The binder covered a mostly helical surface of a MarR family transcriptional regulator. Arginines lined one side, a glutamine-bearing loop crossed the middle, and the other side mixed polar groups with tryptophan, histidine and isoleucine.

Target sequence: MERAEDHVDHVLRQWRAERPDIDPSPMGVIGRISRAAQTLSKRNRAVFARHQLQPWEFDILATLRRSGPPYRMTAGGLSGASMVTSGAITNRIDHLVIRGLVTRETDPDNRRSVLITLTDAGRDLIDQAVTDHVNGEARSLAALSPTEQDQLAALLRKLLLSHGDAPAGAQAGAQAGAQAGAASSRR

The starting design was a 67-residue minibinder of two helices joined by a loop: SIEEVKRAMEVASENWIATQKVLKDILDEAGEGTPEGDLIDDIMVYVSDKHDERLDILDKLLERLRQ

A model of the two together, with the target as the first chain:
Amino acid sequence: MERAEDHVDHVLRQWRAERPDIDPSPMGVIGRISRAAQTLSKRNRAVFARHQLQPWEFDILATLRRSGPPYRMTAGGLSGASMVTSGAITNRIDHLVIRGLVTRETDPDNRRSVLITLTDAGRDLIDQAVTDHVNGEARSLAALSPTEQDQLAALLRKLLLSHGDAPAGAQAGAQAGAQAGAASSRR
Amino acid sequence: SIEEVKRAMEVASENWIATQKVLKDILDEAGEGTPEGDLIDDIMVYVSDKHDERLDILDKLLERLRQ
């Protein structure tokens, strides 16, 4: 355990040998963040695939699910809340409508705005997928004690905040029917 | 036509879902977390990635036809 090395330990040793004039220790942190994200993303994609979900489908359905009843957001709201670019979001929503996982309708108060609502089938699918996703993440973290998980989360939060990572500036819940998140994050 | 491309997207999605369901059945029989199960997970991710690429191409075709 204490003497086991990961790939980043190997890379750091190589750099210390080849460039003893520099301190590569920042690579120890950044390299591990990058490798952990890549490894865990692959495991998450396997879980999504088991539920016949692309990662972007999971993201959109989860965003709608988290918004609370009636699980409805504008297409602009979803674009801001998801990792998918705004230009692609309309076509992506069309895929979800074809699958019967969401409905799309023109906003009666704004003909240029589209309301996206989770169907019962979409809610059932995302609820099952989220359960497996959370359980899979818990298993992925099993090498860390609960205290170590809390410490890692706190350190990563501190790092993210130093780079301006903030939730969407969402007083949008005060707007009638609008969900916090997507449009506000663009401001 | 736009309707023909939308039908192609519909067929592609139906085929992808059917493929993933078969792979899921094989995964359930092989057992999650086994070496065989891990390979099936890799195949399911590969199939998902290829489906997404196909949809991206069809999305681009739709955008051109709408212009």

All structures and binding effects here were model predictions, and experiments might show otherwise. Each candidate was made from the baseline, the best design so far, and compared with it. Residues belong to the binder unless marked as the target's.

## Candidate 1: Asp41Trp + Asp52Asn

In the second helix, Asp41 touched target Ala46 and formed a salt bridge with target Arg50. Asp52 hydrogen-bonded to target Trp56 and paired with target Arg92. Predicted affinity declined from the baseline, and no reliable binding pose emerged. Removing acids that faced arginines was a plausible cause, though the two effects could not be separated.

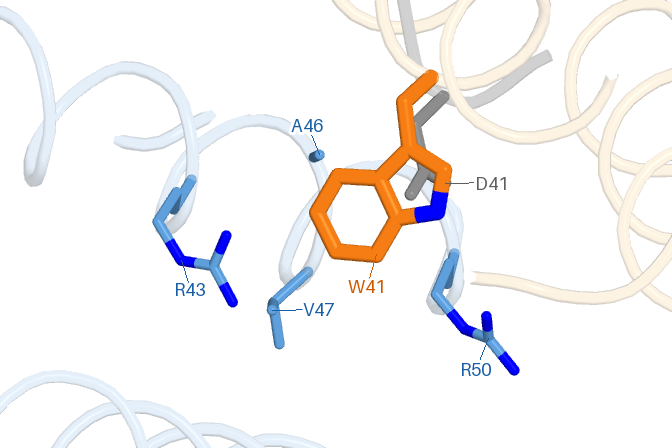
Asp41Trp near target Ala46 and Arg50, with the old side chain gray, the new one orange and target residues blue. The close-ups each come from a single predicted structure, whose polar contacts are dashed; the text follows the consensus of the predictions, so the two can differ.

## Candidate 2: Asp41Leu

Here only the aspartate paired with target Arg50 changed. For this variant, binding was expected to be weaker than the baseline's. Its placement was uncertain, but leucine cannot form a salt bridge, which suggested that the charge mattered.

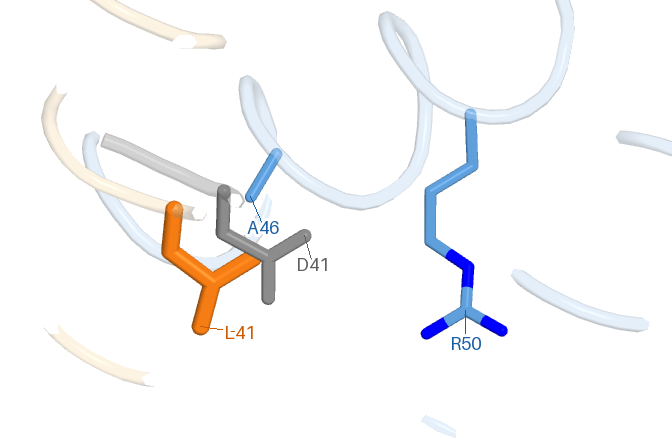
Asp41Leu beside target Ala46 and Arg50.

## Candidate 3: Glu10Arg

Glu10, in the first helix, rested against target Ile98. Per the model, reversing its charge probably left affinity about the same, and the baseline stayed. Arginine touched the same isoleucine, presumably because either side chain can offer a hydrocarbon stem.

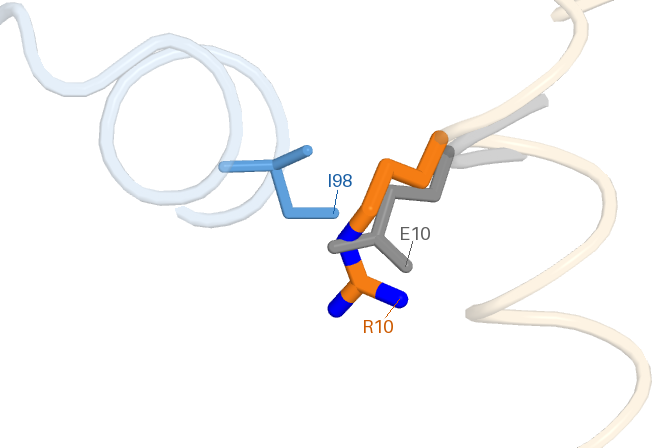
Glu10Arg beside target Ile98.

## Candidate 4: Ile17Leu + Asp56Glu

Ile17 lay against target Gln52 and Arg99, while Asp56 paired with target Arg92. These mutations lowered predicted affinity and left no dependable pose. Both preserved chemical character, so altered branching or reach may have been responsible.

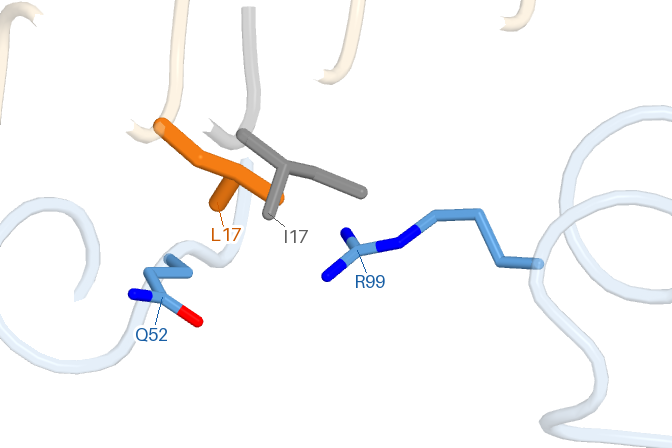
Ile17Leu with target Gln52 and Arg99.

## Candidate 5: Asp41Asn + Leu55Asn

Asp41 paired with target Arg50, and Leu55, farther along the second helix, touched target His95. The prediction was a decline from the baseline. The complex was unresolved, but losing either the charge or the nonpolar contact could have contributed.

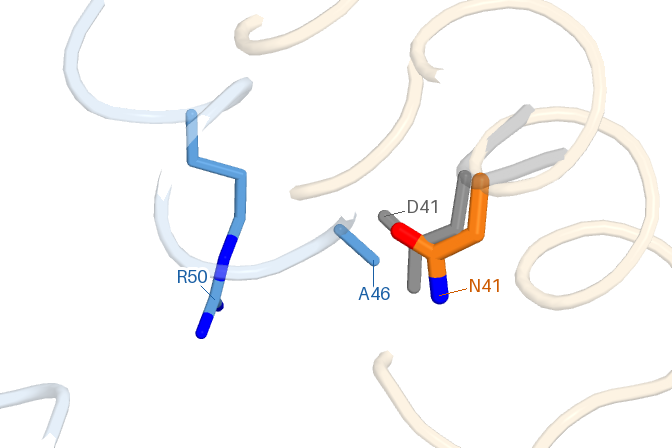
Asp41Asn with target Ala46 and Arg50.

## Candidate 6: Met44Leu + Asp59Phe

Met44 lay against target Ala49 and Arg50, while Asp59 touched target Asn91 and hydrogen-bonded to target His95. Binding was expected to be stronger, and this variant became the baseline.

Leu44 only grazed methionine's former partners. Phe59 nestled against target Trp56, Asn91, Arg92 and His95, with a backbone hydrogen bond to that asparagine. Lys6 now reached target Ile98 and Ser13 hydrogen-bonded to target His95, although Asp56 lost its salt bridge. Broad aromatic packing was a plausible benefit, but this pair isolated neither mutation.

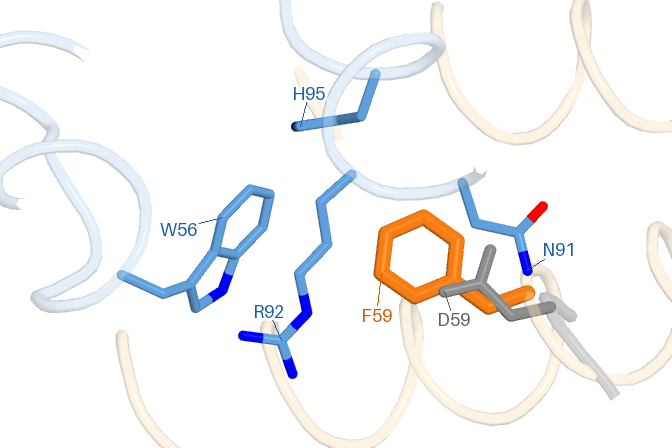
Asp59Phe among target Trp56, Asn91, Arg92 and His95.

## Candidate 7: Leu44Ala

Leu44 made only glancing contact with target Ala49 and Arg50. Per the model, shortening it probably lowered affinity. Alanine brushed only target Ala49, and Lys6, Met9 and Lys24 lost contact with target Ile98, His95 and Arg50, respectively. Leucine may therefore have helped seat the whole binder.

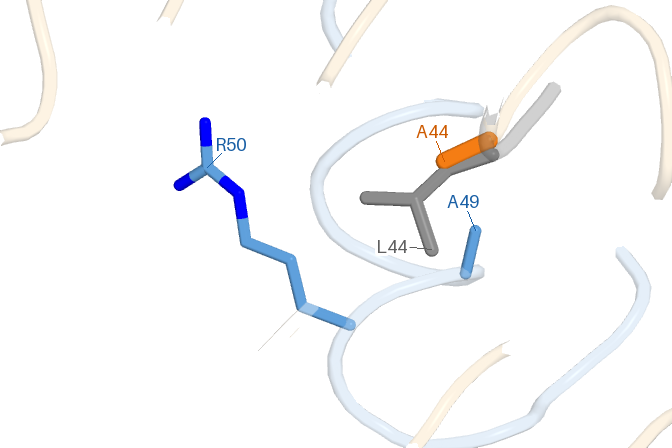
Leu44Ala beside target Ala49 and Arg50.

## Candidate 8: Phe59Glu

Phe59 sat among target Trp56, Asn91, Arg92 and His95. Replacing it with glutamate reduced predicted affinity. Glu59 touched only target Asn91, and the recently gained Lys6 and Ser13 contacts disappeared. Despite the nearby arginine, this patch apparently preferred a ring to an acid.

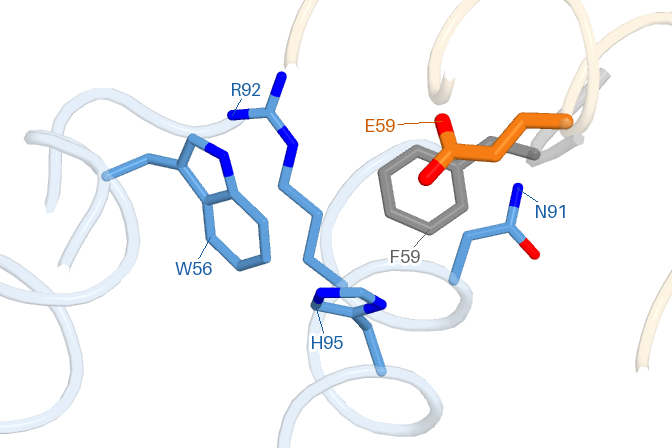
Phe59Glu among target Trp56, Asn91, Arg92 and His95.

## Candidate 9: Lys21Gln + Glu32Gly + Leu44Phe

Lys21 touched target Gln52, the loop residue Glu32 formed a salt bridge with target Arg50, and Leu44 skimmed target Ala49 and Arg50. Computed affinity fell far below the baseline, with no trustworthy pose. A missing charge, a looser loop or crowding at position 44 were all possible causes.

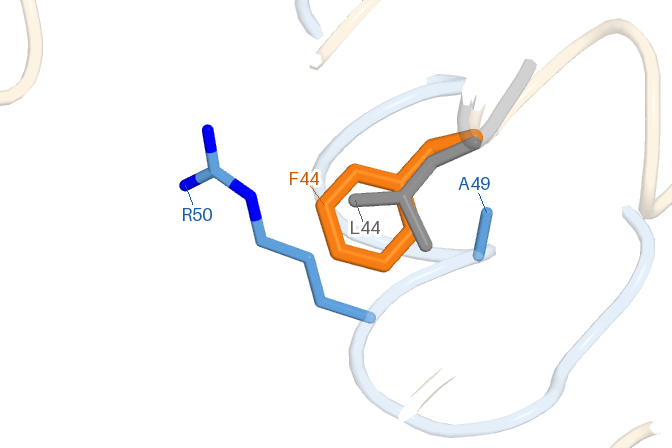
Leu44Phe beside target Ala49 and Arg50.

## Candidate 10: Met9Leu + Glu10Leu + His51Ser

Met9 contacted target His95, Glu10 met target Ile98, and His51 lightly brushed target Gln54. For this variant, binding was expected to be much weaker than the baseline's. It could not be placed reliably, so contacts offered no explanation.

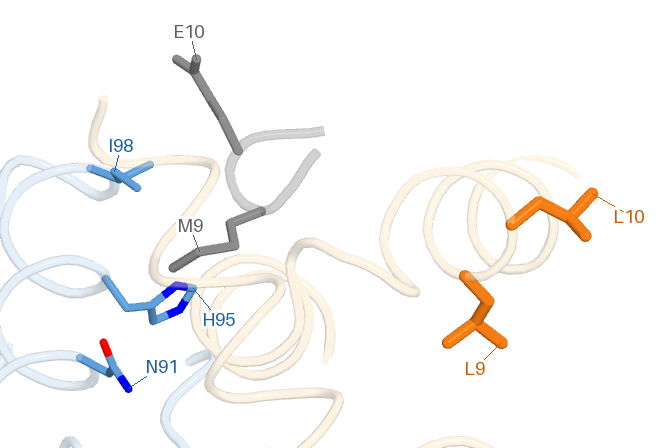
Met9Leu and Glu10Leu, laid onto the earlier design's pose, with target Asn91, His95 and Ile98.

## Candidate 11: Trp16Asp + Val45Tyr + Asp52Glu

Trp16 covered the target loop at Gln52, Leu53 and Gln54. Val45 touched target Arg45 and Ala46, while Asp52 met target Gln54 and hydrogen-bonded to target Trp56. Per the model, the combination probably lowered affinity sharply. The pose was uncertain, but lost aromatic packing, added bulk or a displaced hydrogen bond might have contributed.

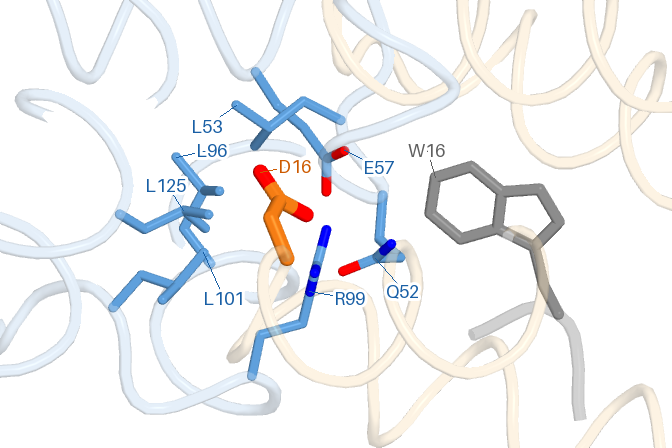
Trp16Asp, laid onto the earlier design's pose, near target Gln52, Leu53, Glu57 and Arg99.

## Candidate 12: Trp16Tyr

This mutation put a smaller ring where Trp16 had spanned the target loop from the first helix. It raised predicted affinity greatly and was carried forward. Tyr16 retained only the contact with target Gln52, and Ser13 lost its hydrogen bond to target His95. These contacts did not explain the gain, although tyrosine may have fitted more easily.

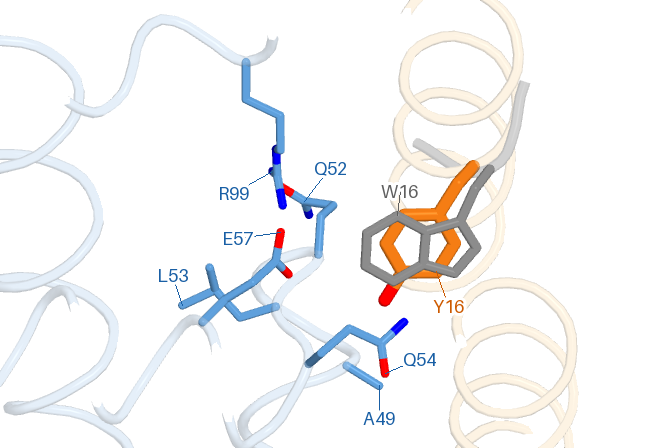
Trp16Tyr near target Gln52, Leu53 and Gln54.

## Candidate 13: Gln20Asn + Lys24Arg + Leu55Gln

Gln20, Lys24 and Leu55 rested against target Gln52, Arg50 and His95, respectively. The prediction was a steep decline from the baseline, without a clear pose. Making position 55 polar had also accompanied a decline in candidate 5, but neither candidate tested that change alone.

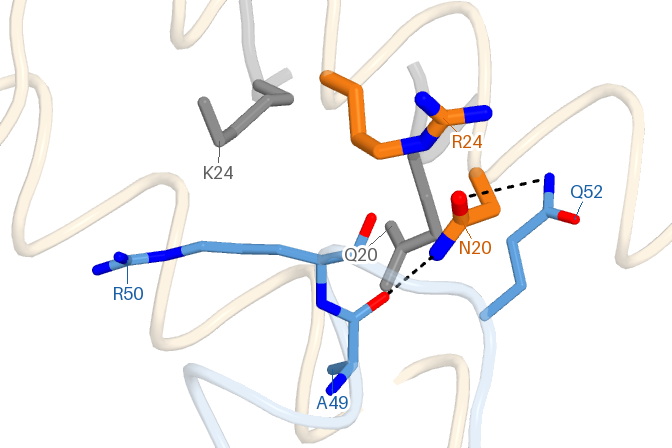
Gln20Asn and Lys24Arg with target Ala49, Arg50 and Gln52.

## Candidate 14: Glu10Leu + Asp49Pro

Glu10 touched target Ile98, and Asp49, midway along the second helix, paired with target Arg45. Binding was expected to be far weaker than the baseline's, and no reliable complex emerged. Proline removed a charge and may have disrupted the helix, though Glu10Leu could also have contributed.

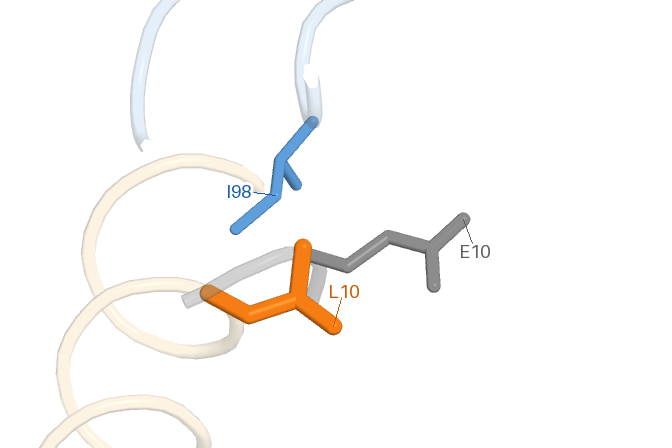
Glu10Leu beside target Ile98.

## Candidate 15: Ile17Glu + Leu27Ile + Leu44Tyr

Ile17 contacted target Gln52 and Arg99, Leu27 met target Arg50, and Leu44 rested on target Ala49. Per the model, these mutations probably cut affinity severely. The binder's placement was unresolved. As in candidate 9, a ring at position 44 may have been too bulky, but the accompanying mutations prevented a firm conclusion.

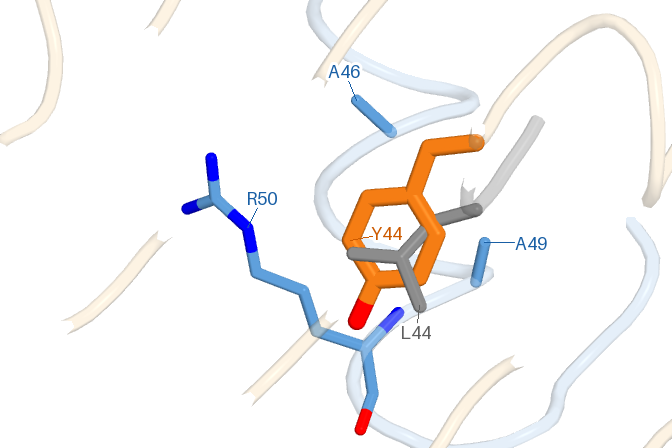
Leu44Tyr near target Ala46, Ala49 and Arg50.

## Candidate 16: Gln20Ser

Gln20, in the first helix, lay against target Gln52. Serine kept predicted affinity roughly unchanged and was not adopted. It still touched target Gln52 and hydrogen-bonded both to it and to the backbone of target Ala49, while Lys21 lost its contact with that glutamine. New hydrogen bonds often just replace bonds to water, which may have limited their value.

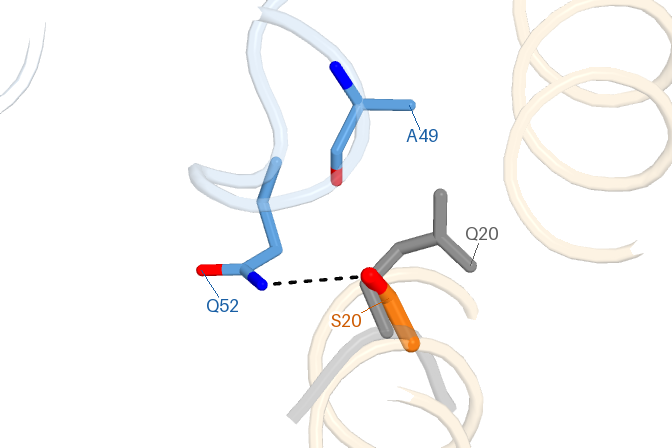
Gln20Ser with target Ala49 and Gln52.

## Candidate 17: Ser13Asp

Ser13, also in the first helix, scarcely reached target His95 and Arg99. Aspartate lowered predicted affinity. It contacted both residues and hydrogen-bonded to the histidine, but Met9 lost contact with target Ile98. The cost of partly burying a charge may have outweighed the new interactions.

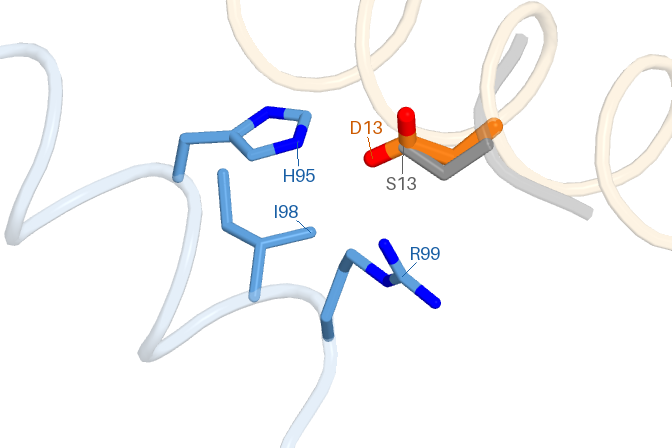
Ser13Asp near target His95, Ile98 and Arg99.

## Candidate 18: Glu10Arg + Ser13Ala + Glu63Asp

Glu10 rested on target Ile98, Ser13 grazed target His95 and Arg99, and Glu63, late in the second helix, brushed target Asn91. Predicted affinity improved over the baseline, and all three mutations were kept.

Arg10 and Ala13 preserved the earlier contacts, Asp63 hydrogen-bonded to target Asn91, and Met9 gained contact with target Asp94. Glu10Arg had been neutral in the starting design, so alanine's helix preference or the shorter acid's hydrogen bond were plausible contributors, though neither was isolated.

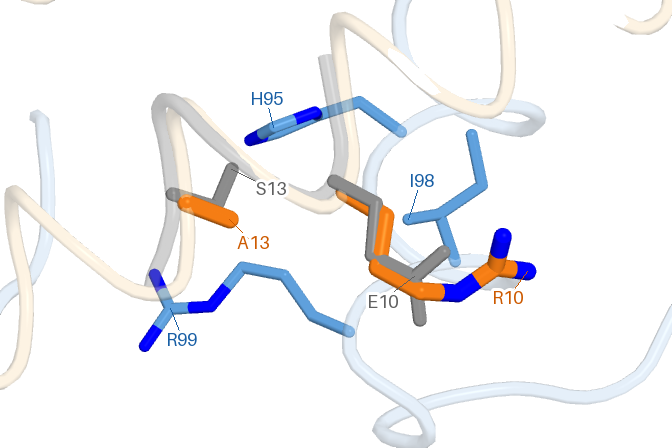
Glu10Arg and Ser13Ala with target His95, Ile98 and Arg99.

## What the predictions favored

Candidate 18 was the best design overall, with much stronger predicted binding than the start. It carried Glu10Arg + Ser13Ala + Trp16Tyr + Met44Leu + Asp59Phe + Glu63Asp.

Final sequence: SIEEVKRAMRVAAENYIATQKVLKDILDEAGEGTPEGDLIDDILVYVSDKHDERLDILFKLLDRLRQ

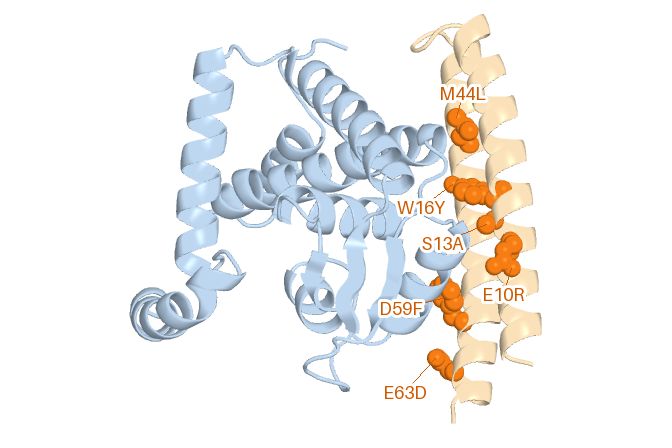
The final complex, with the target pale blue, the binder pale orange and side chains that differ from the start as orange spheres.

The clearest predicted preferences were for phenylalanine at position 59, against target Trp56, Asn91, Arg92 and His95, and tyrosine at position 16, beside target Gln52. The predictions also favored an acid at position 41 facing target Arg50, a medium-sized nonpolar residue at 44, and a small uncharged one at 13. Position 10 tolerated glutamate or arginine, and position 20 glutamine or serine.

Combined mutations gave weaker support for keeping Glu32 by target Arg50 and Arg139, Asp49 by target Arg45, Asp52 by target Trp56 and Asp63 by target Asn91, along with nonpolar Ile17, Val45 and Leu55. The predictions argued against neutralizing Asp41, placing acids at 13 or 59, or shrinking Leu44 to alanine, and more tentatively against rings at 44 or proline within the second helix.